# Mutating a minibinder against a Natronorubrum DUF7344 protein

The target was a DUF7344 domain-containing protein from Natronorubrum.

Target sequence: MTDRNVVGASDNTCTAISFDLLSDPCRQSIFQYVLQTRTDSVSFTELATNVGPRPASSAETDAESQALELELRHVHLPMLDDAGLLEYEPSTDRIRLDQSAFTDCLEDVHSTVTALQNASLEQSPPR

Starting binder: SIKAKRKKFLELAEAFKKDIDPETLREAFELFDDLYEAFREMRREGDEEDEEEERMIFAMYMGLLSLLMRAYEEEEEEKKKNN

Folding the sequences together gives this model.
């Protein structure tokens, strides 16, 4: 099915992967944590304590903490691992982070969103 | 200054809750680019004493990113409705 890849298929495919990675509030929080701490490694528990749309450190209930941990374990970390941003090893409880992969992904998204500005402003008549 | 950037971000975030006019969007992109450049510069320097400022700049950047992505997605959904 090539029609869903018609507009900028090669660019949209690379950009769509990066865009999708940063479209979720929890993954945005992961990016913020990773880039702010500049660490190359973190435990699952430390990450779960500090990330999410509402960080578990401010959560009042065990259910909120457990829901975040399930999403991290089954959705977000596997997506980021598949994209090459980190190495998630559940058996070791260690997450290895690639700082330059995170900054590269952010740059790709920034360029893509900036390009959307140019498309939106095309309504201005040419001179 | 970071205080001016924070004030502008909060104004834009509030404006995005309503109808987003072209000037608001243009201002959001301008701040978005300013914050990105500030983050890159502070990350390159690596000064520990600026850690809180870097955190605030990146938080604002991520907030604008989220607002702009949602605006783009709403535009794409409207295109699908017309199809």
């Amino acid at each position: 099915m090539t029609d869903r890849n018609v507009v900028g298929a090669s660019d949209n495919t690379c950009t769509a992967i990066s865009f999708d990675l940063l479209s979720d509030p929890c993954r945005q929080s992961i990016f913020q944590y990773v880039l702010q701490t500049r660490t190359d490694s973190v435990s699952f528990t430390e990450l779960a304590t500090n990330v999410g749309p509402r960080p578990a450190s401010s959560a009042e209930t065990d259910a909120e903490s457990q829901a975040l941990e399930l999403e991290l374990r089954h959705v977000h970390l596997p997506m980021l691992d598949d994209a090459g941003l980190l190495e998630y090893e559940p058996s070791t409880d260690r997450i290895r982070l690639d700082q330059s992969a995170f900054t590269d992904c952010l740059e790709d998204v920034h360029s893509t969103v900036t390009a959307l500005q140019n498309a939106s402003l095309e309504q201005s008549p040419p001179r | 200054s970071i205080k001016a950037k924070r004030k502008k971000f909060l104004e834009l975030a509030e404006a995005f809750k309503k109808d987003i006019d072209p000037e608001t969007l243009r201002e959001a992109f301008e701040l978005f680019d300013d914050l990105y450049e500030a983050f890159r510069e502070m990350r390159r320097e690596g000064d520990e004493e600026d850690e809180e400022e870097e955190r605030m700049i990146f938080a604002m950047y991520m907030g604008l990113l989220s607002l702009l992505m949602r605006a783009y997605e709403e535009e794409e959904e409207e295109k699908k409705k017309n199809n």

All structures, and all verdicts on whether binding rose, fell or held steady, came from computation rather than measurement.

## 1. F32L, Y36L, E54R and L68E

Introducing F32L, Y36L, E54R and L68E into the binder sharply decreased its predicted affinity, leaving no reliable pose. In the starting design, binder F32 and Y36 lay against target H110, L68 touched target V113, and E54 formed a salt bridge with target R38. Removing rings, reversing a charge and putting an acid beside valine could each have hurt.

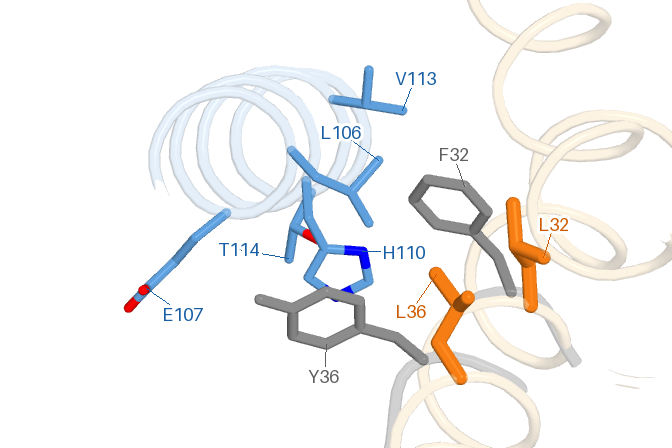
Y36L and F32L on the starting pose near target L106, H110 and V113, with old side chains gray, new ones orange and target residues blue. These views use one predicted model apiece and draw its polar contacts as dashes; the text goes by what most predictions agree on, which may be fewer bonds.

## 2. Y36R, E54A, F58Y and Y61F

In the presence of Y36R, E54A, F58Y and Y61F, modelled binding appeared greatly diminished, with no convincing complex. Binder Y36, F58 and Y61 had all packed against target L106, a greasy partner for an incoming arginine. Y61F also deleted the hydroxyl that could hydrogen-bond to target H110.

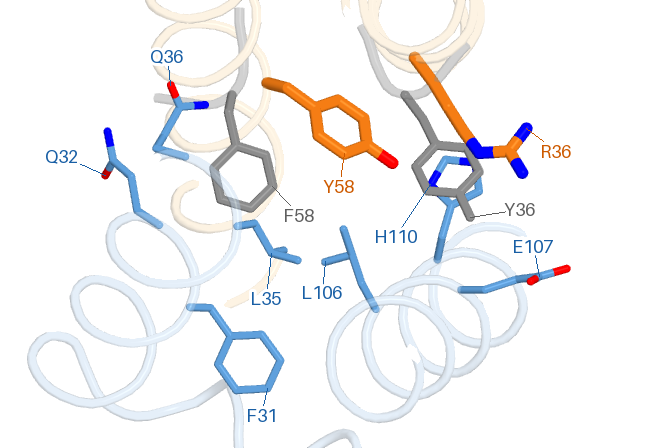
F58Y and Y36R on the starting pose, near target L35, L106 and H110.

## 3. R55T and M69I

The binder was changed by R55T and M69I, with no net effect on predicted binding. In helix 3, T55 hydrogen-bonded to target Q36, where arginine had only packed, and binder S66 gained a hydrogen bond to target Q28. The shorter I69 kept target F19 and S23 but lost L22. Gains and losses may have cancelled, and the starting design remained the current lead.

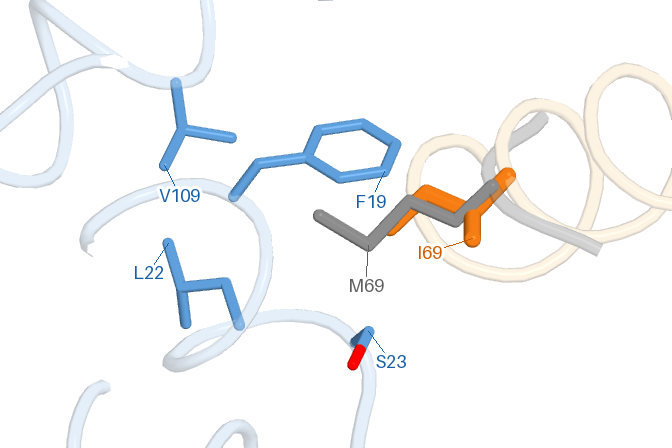
M69I beside target F19, L22 and S23.

## 4. R26Q, D33H, F39L and M42Q

R26Q, D33H, F39L and M42Q were worth a look, because they severely impaired predicted binding. Binder R26 and M42 had only grazed the target, whereas D33 hydrogen-bonded to target H110 and F39 rested on target L106. That made those two helix 2 positions the likelier culprits, though no dependable pose emerged to check.

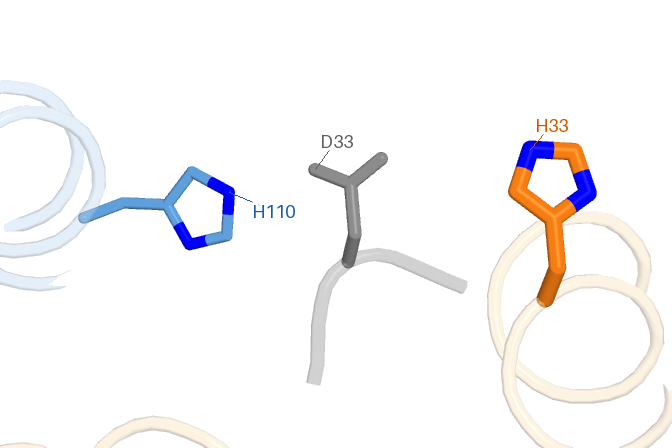
D33H on the starting pose, beside target H110.

## 5. F29W, F39H, E54R and L65N

Introducing F29W, F39H, E54R and L65N greatly lowered the computed affinity, and the binder's placement became uncertain. Binder F39 had covered target L106, and L65 had met target L22 and V109, so polar replacements probably suited these spots poorly. Position 29 also grew bulkier beside target V113.

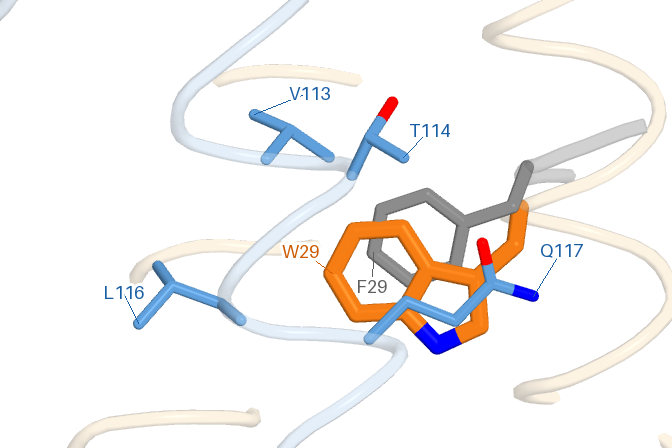
F29W near target V113 and Q117.

## 6. Y36E, E54N, R55Q and Y72W

With Y36E, E54N, R55Q and Y72W present, predicted binding appeared far weaker, without a trustworthy pose. Binder Y36 had spanned target L106, E107 and H110, so glutamate there risked both lost packing and repulsion from E107. Tryptophan also needed more room than binder Y72 had occupied against target F19 and L116.

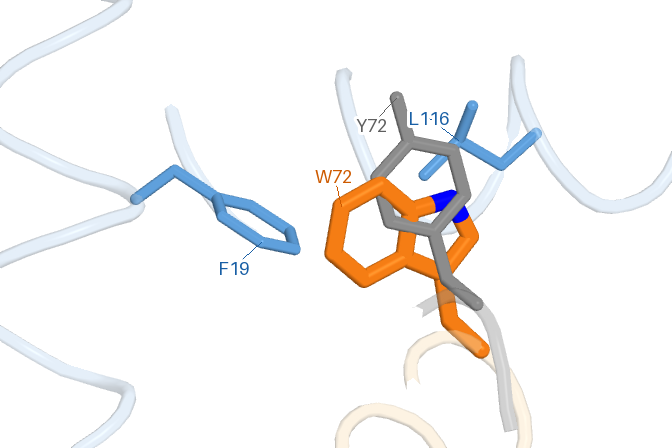
Y72W beside target F19 and L116.

## 7. M42F, L68F, M69I and Y72A

The binder received M42F, L68F, M69I and Y72A, and what followed was impaired binding in the model. Binder F68 still touched target V113, F42 made a backbone hydrogen bond with target R38, and I69 behaved as in mutant 3. Alanine at 72 reached neither target F19 nor L116, making the missing ring a plausible cause.

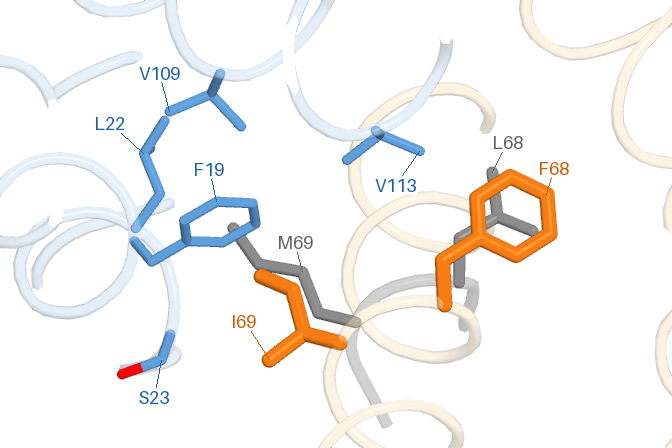
M69I and L68F near target F19, L22 and V113.

## 8. E54D and Y61F

E54D and Y61F merited attention because they weakened predicted binding. The shorter binder D54 lost the salt bridge to target R38. Binder F61 gave up both the hydrogen bond and the packing with target H110, and only brushed L106. Even these conservative swaps removed specific contacts, and either could explain the decline.

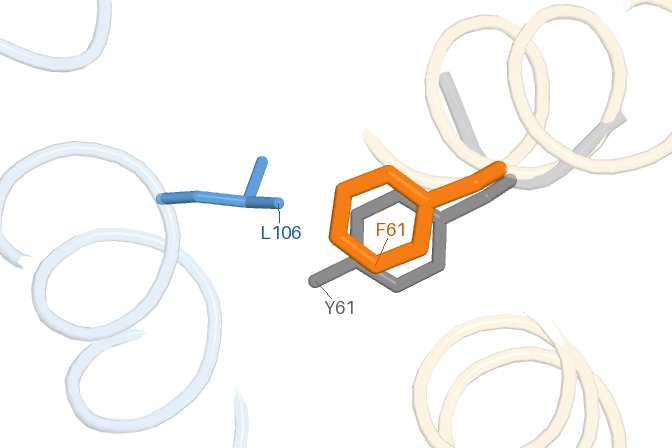
Y61F beside target L106, with the old binder overlaid on the new pose.

## 9. E53D, F58Y, S66D and M69I

Introducing E53D, F58Y, S66D and M69I left predicted affinity about the same. Binder D66 hydrogen-bonded to target Q28, which serine had barely reached, and position 53 stayed out of contact. Binder Y58 traded target L106 for Q36, while Y36 also lost L106. The polar gain perhaps offset the lost packing, and nothing was carried forward.

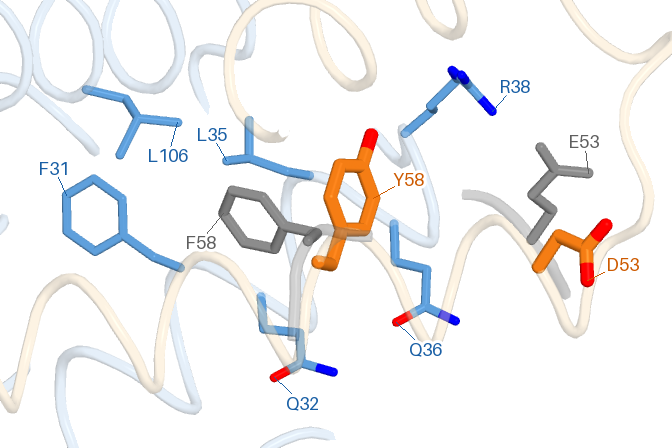
F58Y and E53D with target Q32, L35, Q36 and R38.

## 10. F29M, R55L, L68H and E75D

In the presence of F29M, R55L, L68H and E75D, computed binding appeared much reduced, and no firm pose was found. Binder F29 and L68 had shared target V113. Replacing one with a flexible chain and the other with a polar ring may have undone that hydrophobic cluster.

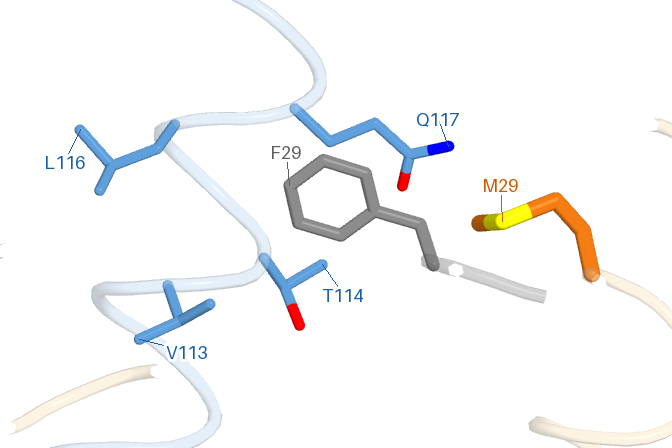
F29M on the starting pose, near target V113 and Q117.

## 11. Y36V and L68M

The binder was changed by Y36V and L68M, bringing a steep predicted loss and no credible complex. Both replacements were hydrophobic, so shape was probably the issue. Valine lacked the reach of binder Y36 across target L106, E107 and H110, while methionine was more flexible than the leucine on target V113.

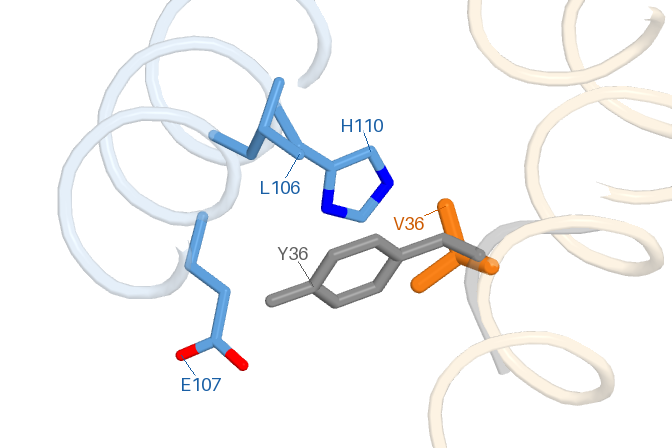
Y36V near target L106, E107 and H110.

## 12. F29H and D33L

F29H and D33L deserved a look, as they impaired modelled binding. Binder H29 kept target Q117 but traded V113 for the more polar T114, and L33 could not replace aspartate's hydrogen bond to target H110. Farther away, binder M69 lost target L22 and Y72 lost target F19.

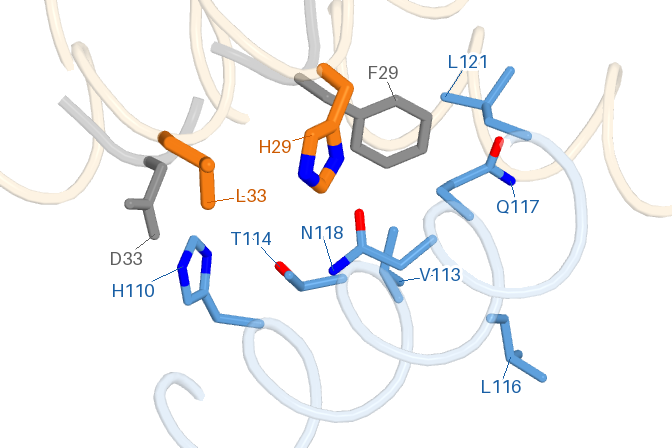
F29H and D33L near target H110, V113, T114 and Q117.

## 13. R55N and M62F

Introducing R55N and M62F increased the binder's predicted affinity. Where binder R55 had leaned on target Q36, asparagine hydrogen-bonded to both Q32 and Q36, amide pairing with amide. Binder M62 had packed only on target Q28, but the broader phenylalanine also reached L22, Q32 and L106. These gains apparently outweighed packing lost at binder F58, M69 and Y72. Neither mutation was tested alone, and both entered the current lead.

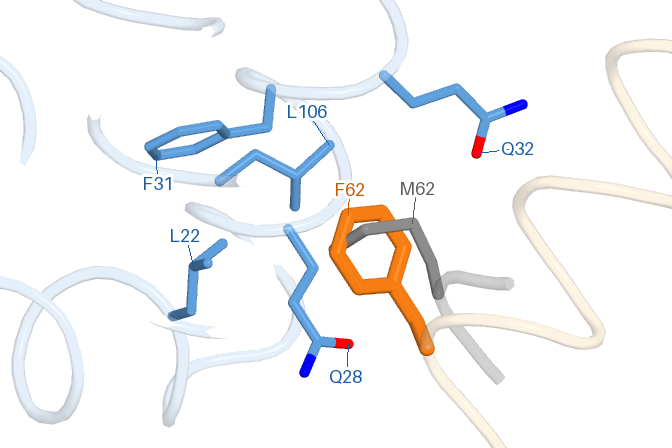
M62F among target L22, Q28, Q32 and L106.

## 14. Y36V, E54Q, F62L and L65W

With Y36V, E54Q, F62L and L65W added, predicted binding appeared far below the current lead's, and the pose was unresolved. The mutant removed the binder's rings at 36 and 62, both on target L106, and neutralized the partner of target R38. Tryptophan at 65 may also have crowded target V109.

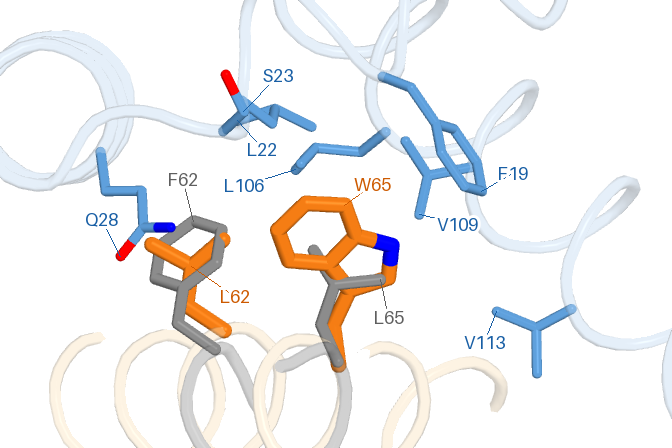
L65W and F62L near target L22, Q28, L106 and V109.

## 15. A13R, R40M, R43I and S66D

The binder gained A13R, R40M, R43I and S66D, and what followed was enhanced predicted binding. Binder R43 had hydrogen-bonded to target Q99 and the L35 backbone, but sat close to the like-charged target R38. Isoleucine packed on L35 instead, presumably easing the repulsion. Binder D66 hydrogen-bonded to target Q28, M40 skimmed target T103 and E107, and R13 made no steady contact. Credit could not be divided, and all four joined the current lead.

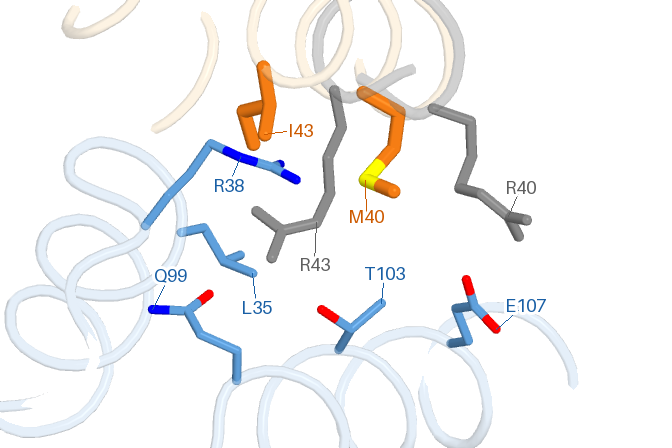
R43I and R40M near target L35, R38, T103 and E107.

## 16. Y36R, F58D, F62I and K79F

Y36R, F58D, F62I and K79F were notable for heavily impairing computed binding, leaving no reliable pose. In the current lead, binder Y36 covered target L106 and H110, F58 covered target Q32, L35 and Q36, and F62 met target Q28. Stripping these rings and adding charges beside leucines probably cost too much packing.

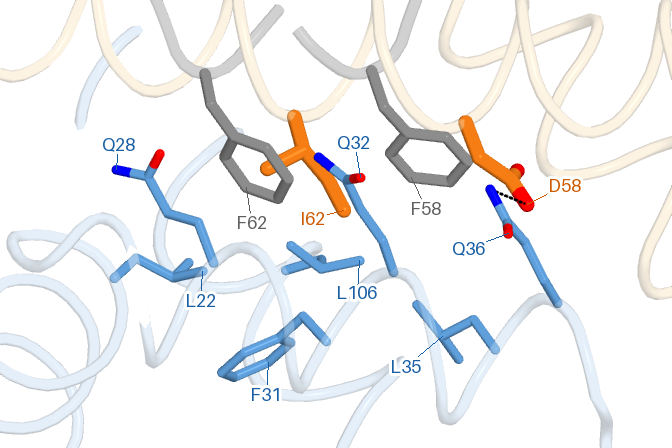
F62I and F58D near target Q28, Q32 and L35.

## 17. P22Y, Y36L, F58N and D66W

Introducing P22Y, Y36L, F58N and D66W cut predicted affinity drastically, with no convincing arrangement of the pair. Binder P22 had been peripheral, but Y36 and F58 again lost their rings. Bulky tryptophan also displaced the binder aspartate that hydrogen-bonded to target Q28. Any of these losses could have contributed.

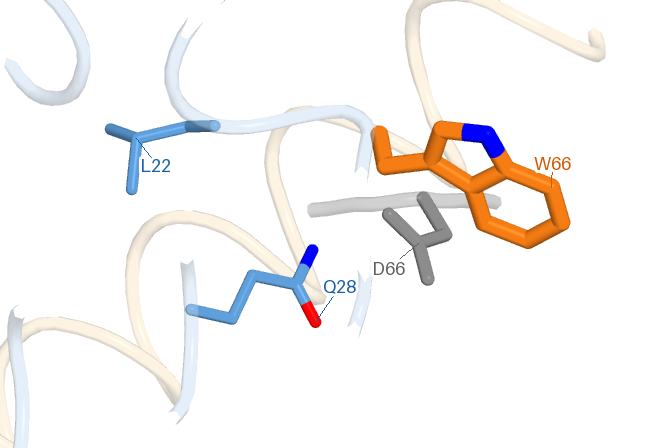
D66W on the current lead's pose, near target L22 and Q28.

## 18. F29E and Y36V

In the presence of F29E and Y36V, modelled binding appeared diminished. Binder E29 kept target Q117 but lost V113, while V36 kept target H110 but lost L106. Binder Y61 picked up L106, seemingly without making up the difference. Valine at 36 could therefore still support a pose, unlike in mutants 11 and 14.

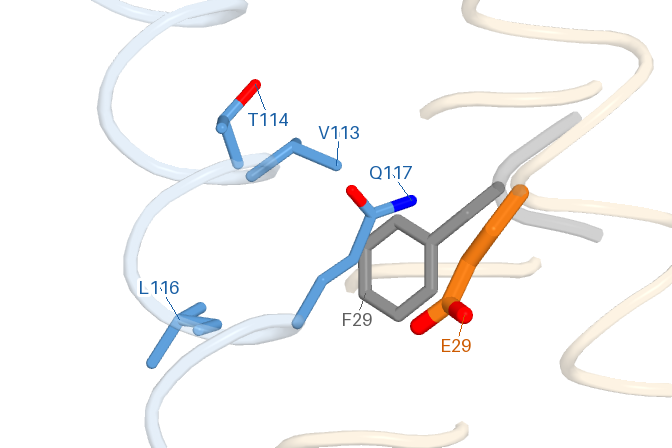
F29E near target V113 and Q117.

## 19. F29W, Y36S, E54L and Y61R

The binder was changed by F29W, Y36S, E54L and Y61R, and predicted binding fell steeply, leaving its position in doubt. Binder Y36 and Y61 had both packed against target H110, with Y61 also hydrogen-bonding to it. Tiny serine and charged arginine were probably poor substitutes, though the other mutations may have shared the blame.

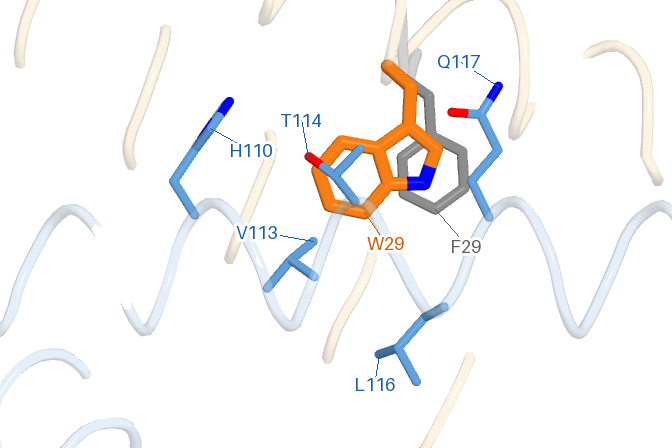
F29W on the current lead's pose, near target V113 and Q117.

## What the predictions favored

The best design overall was mutant 15, which carried A13R, R40M, R43I, R55N, M62F and S66D and had a confidently predicted interface.

Final binder: SIKAKRKKFLELREAFKKDIDPETLREAFELFDDLYEAFMEMIREGDEEDEEEENMIFAMYFGLLDLLMRAYEEEEEEKKKNN

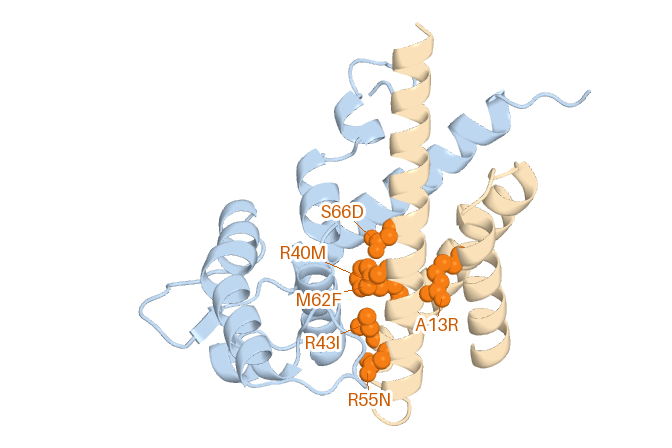
The final complex, with the target pale blue, the binder pale orange and side chains that differ from the start as orange spheres.

The predictions favored a hydrophobic, ring-rich face on binder helices 2 and 3. Binder F29, F32 and L68 covered target V113, Y36 and F39 covered target L106, and F58 lay on target L35. Binder L65, M69 and Y72 met target V109, F19 and L116, respectively. Target H110 was best served by aromatic neighbors plus hydrogen bonds from binder D33 and Y61.

The improved designs paired target Q28, Q32 and Q36 with short polar side chains, binder D66 and N55, placed phenylalanine at 62, and put isoleucine at 43 near target R38. Tyrosine at 58 and isoleucine at 69 appeared tolerable.

Mutations came in groups, so single-position lessons remained inferences. Still, every mutant that replaced binder F29, Y36, E54, Y61 or L68 fared worse. The predictions argued against shrinking the central rings, putting polar or charged groups on hydrophobic patches, and placing positive charge beside target R38.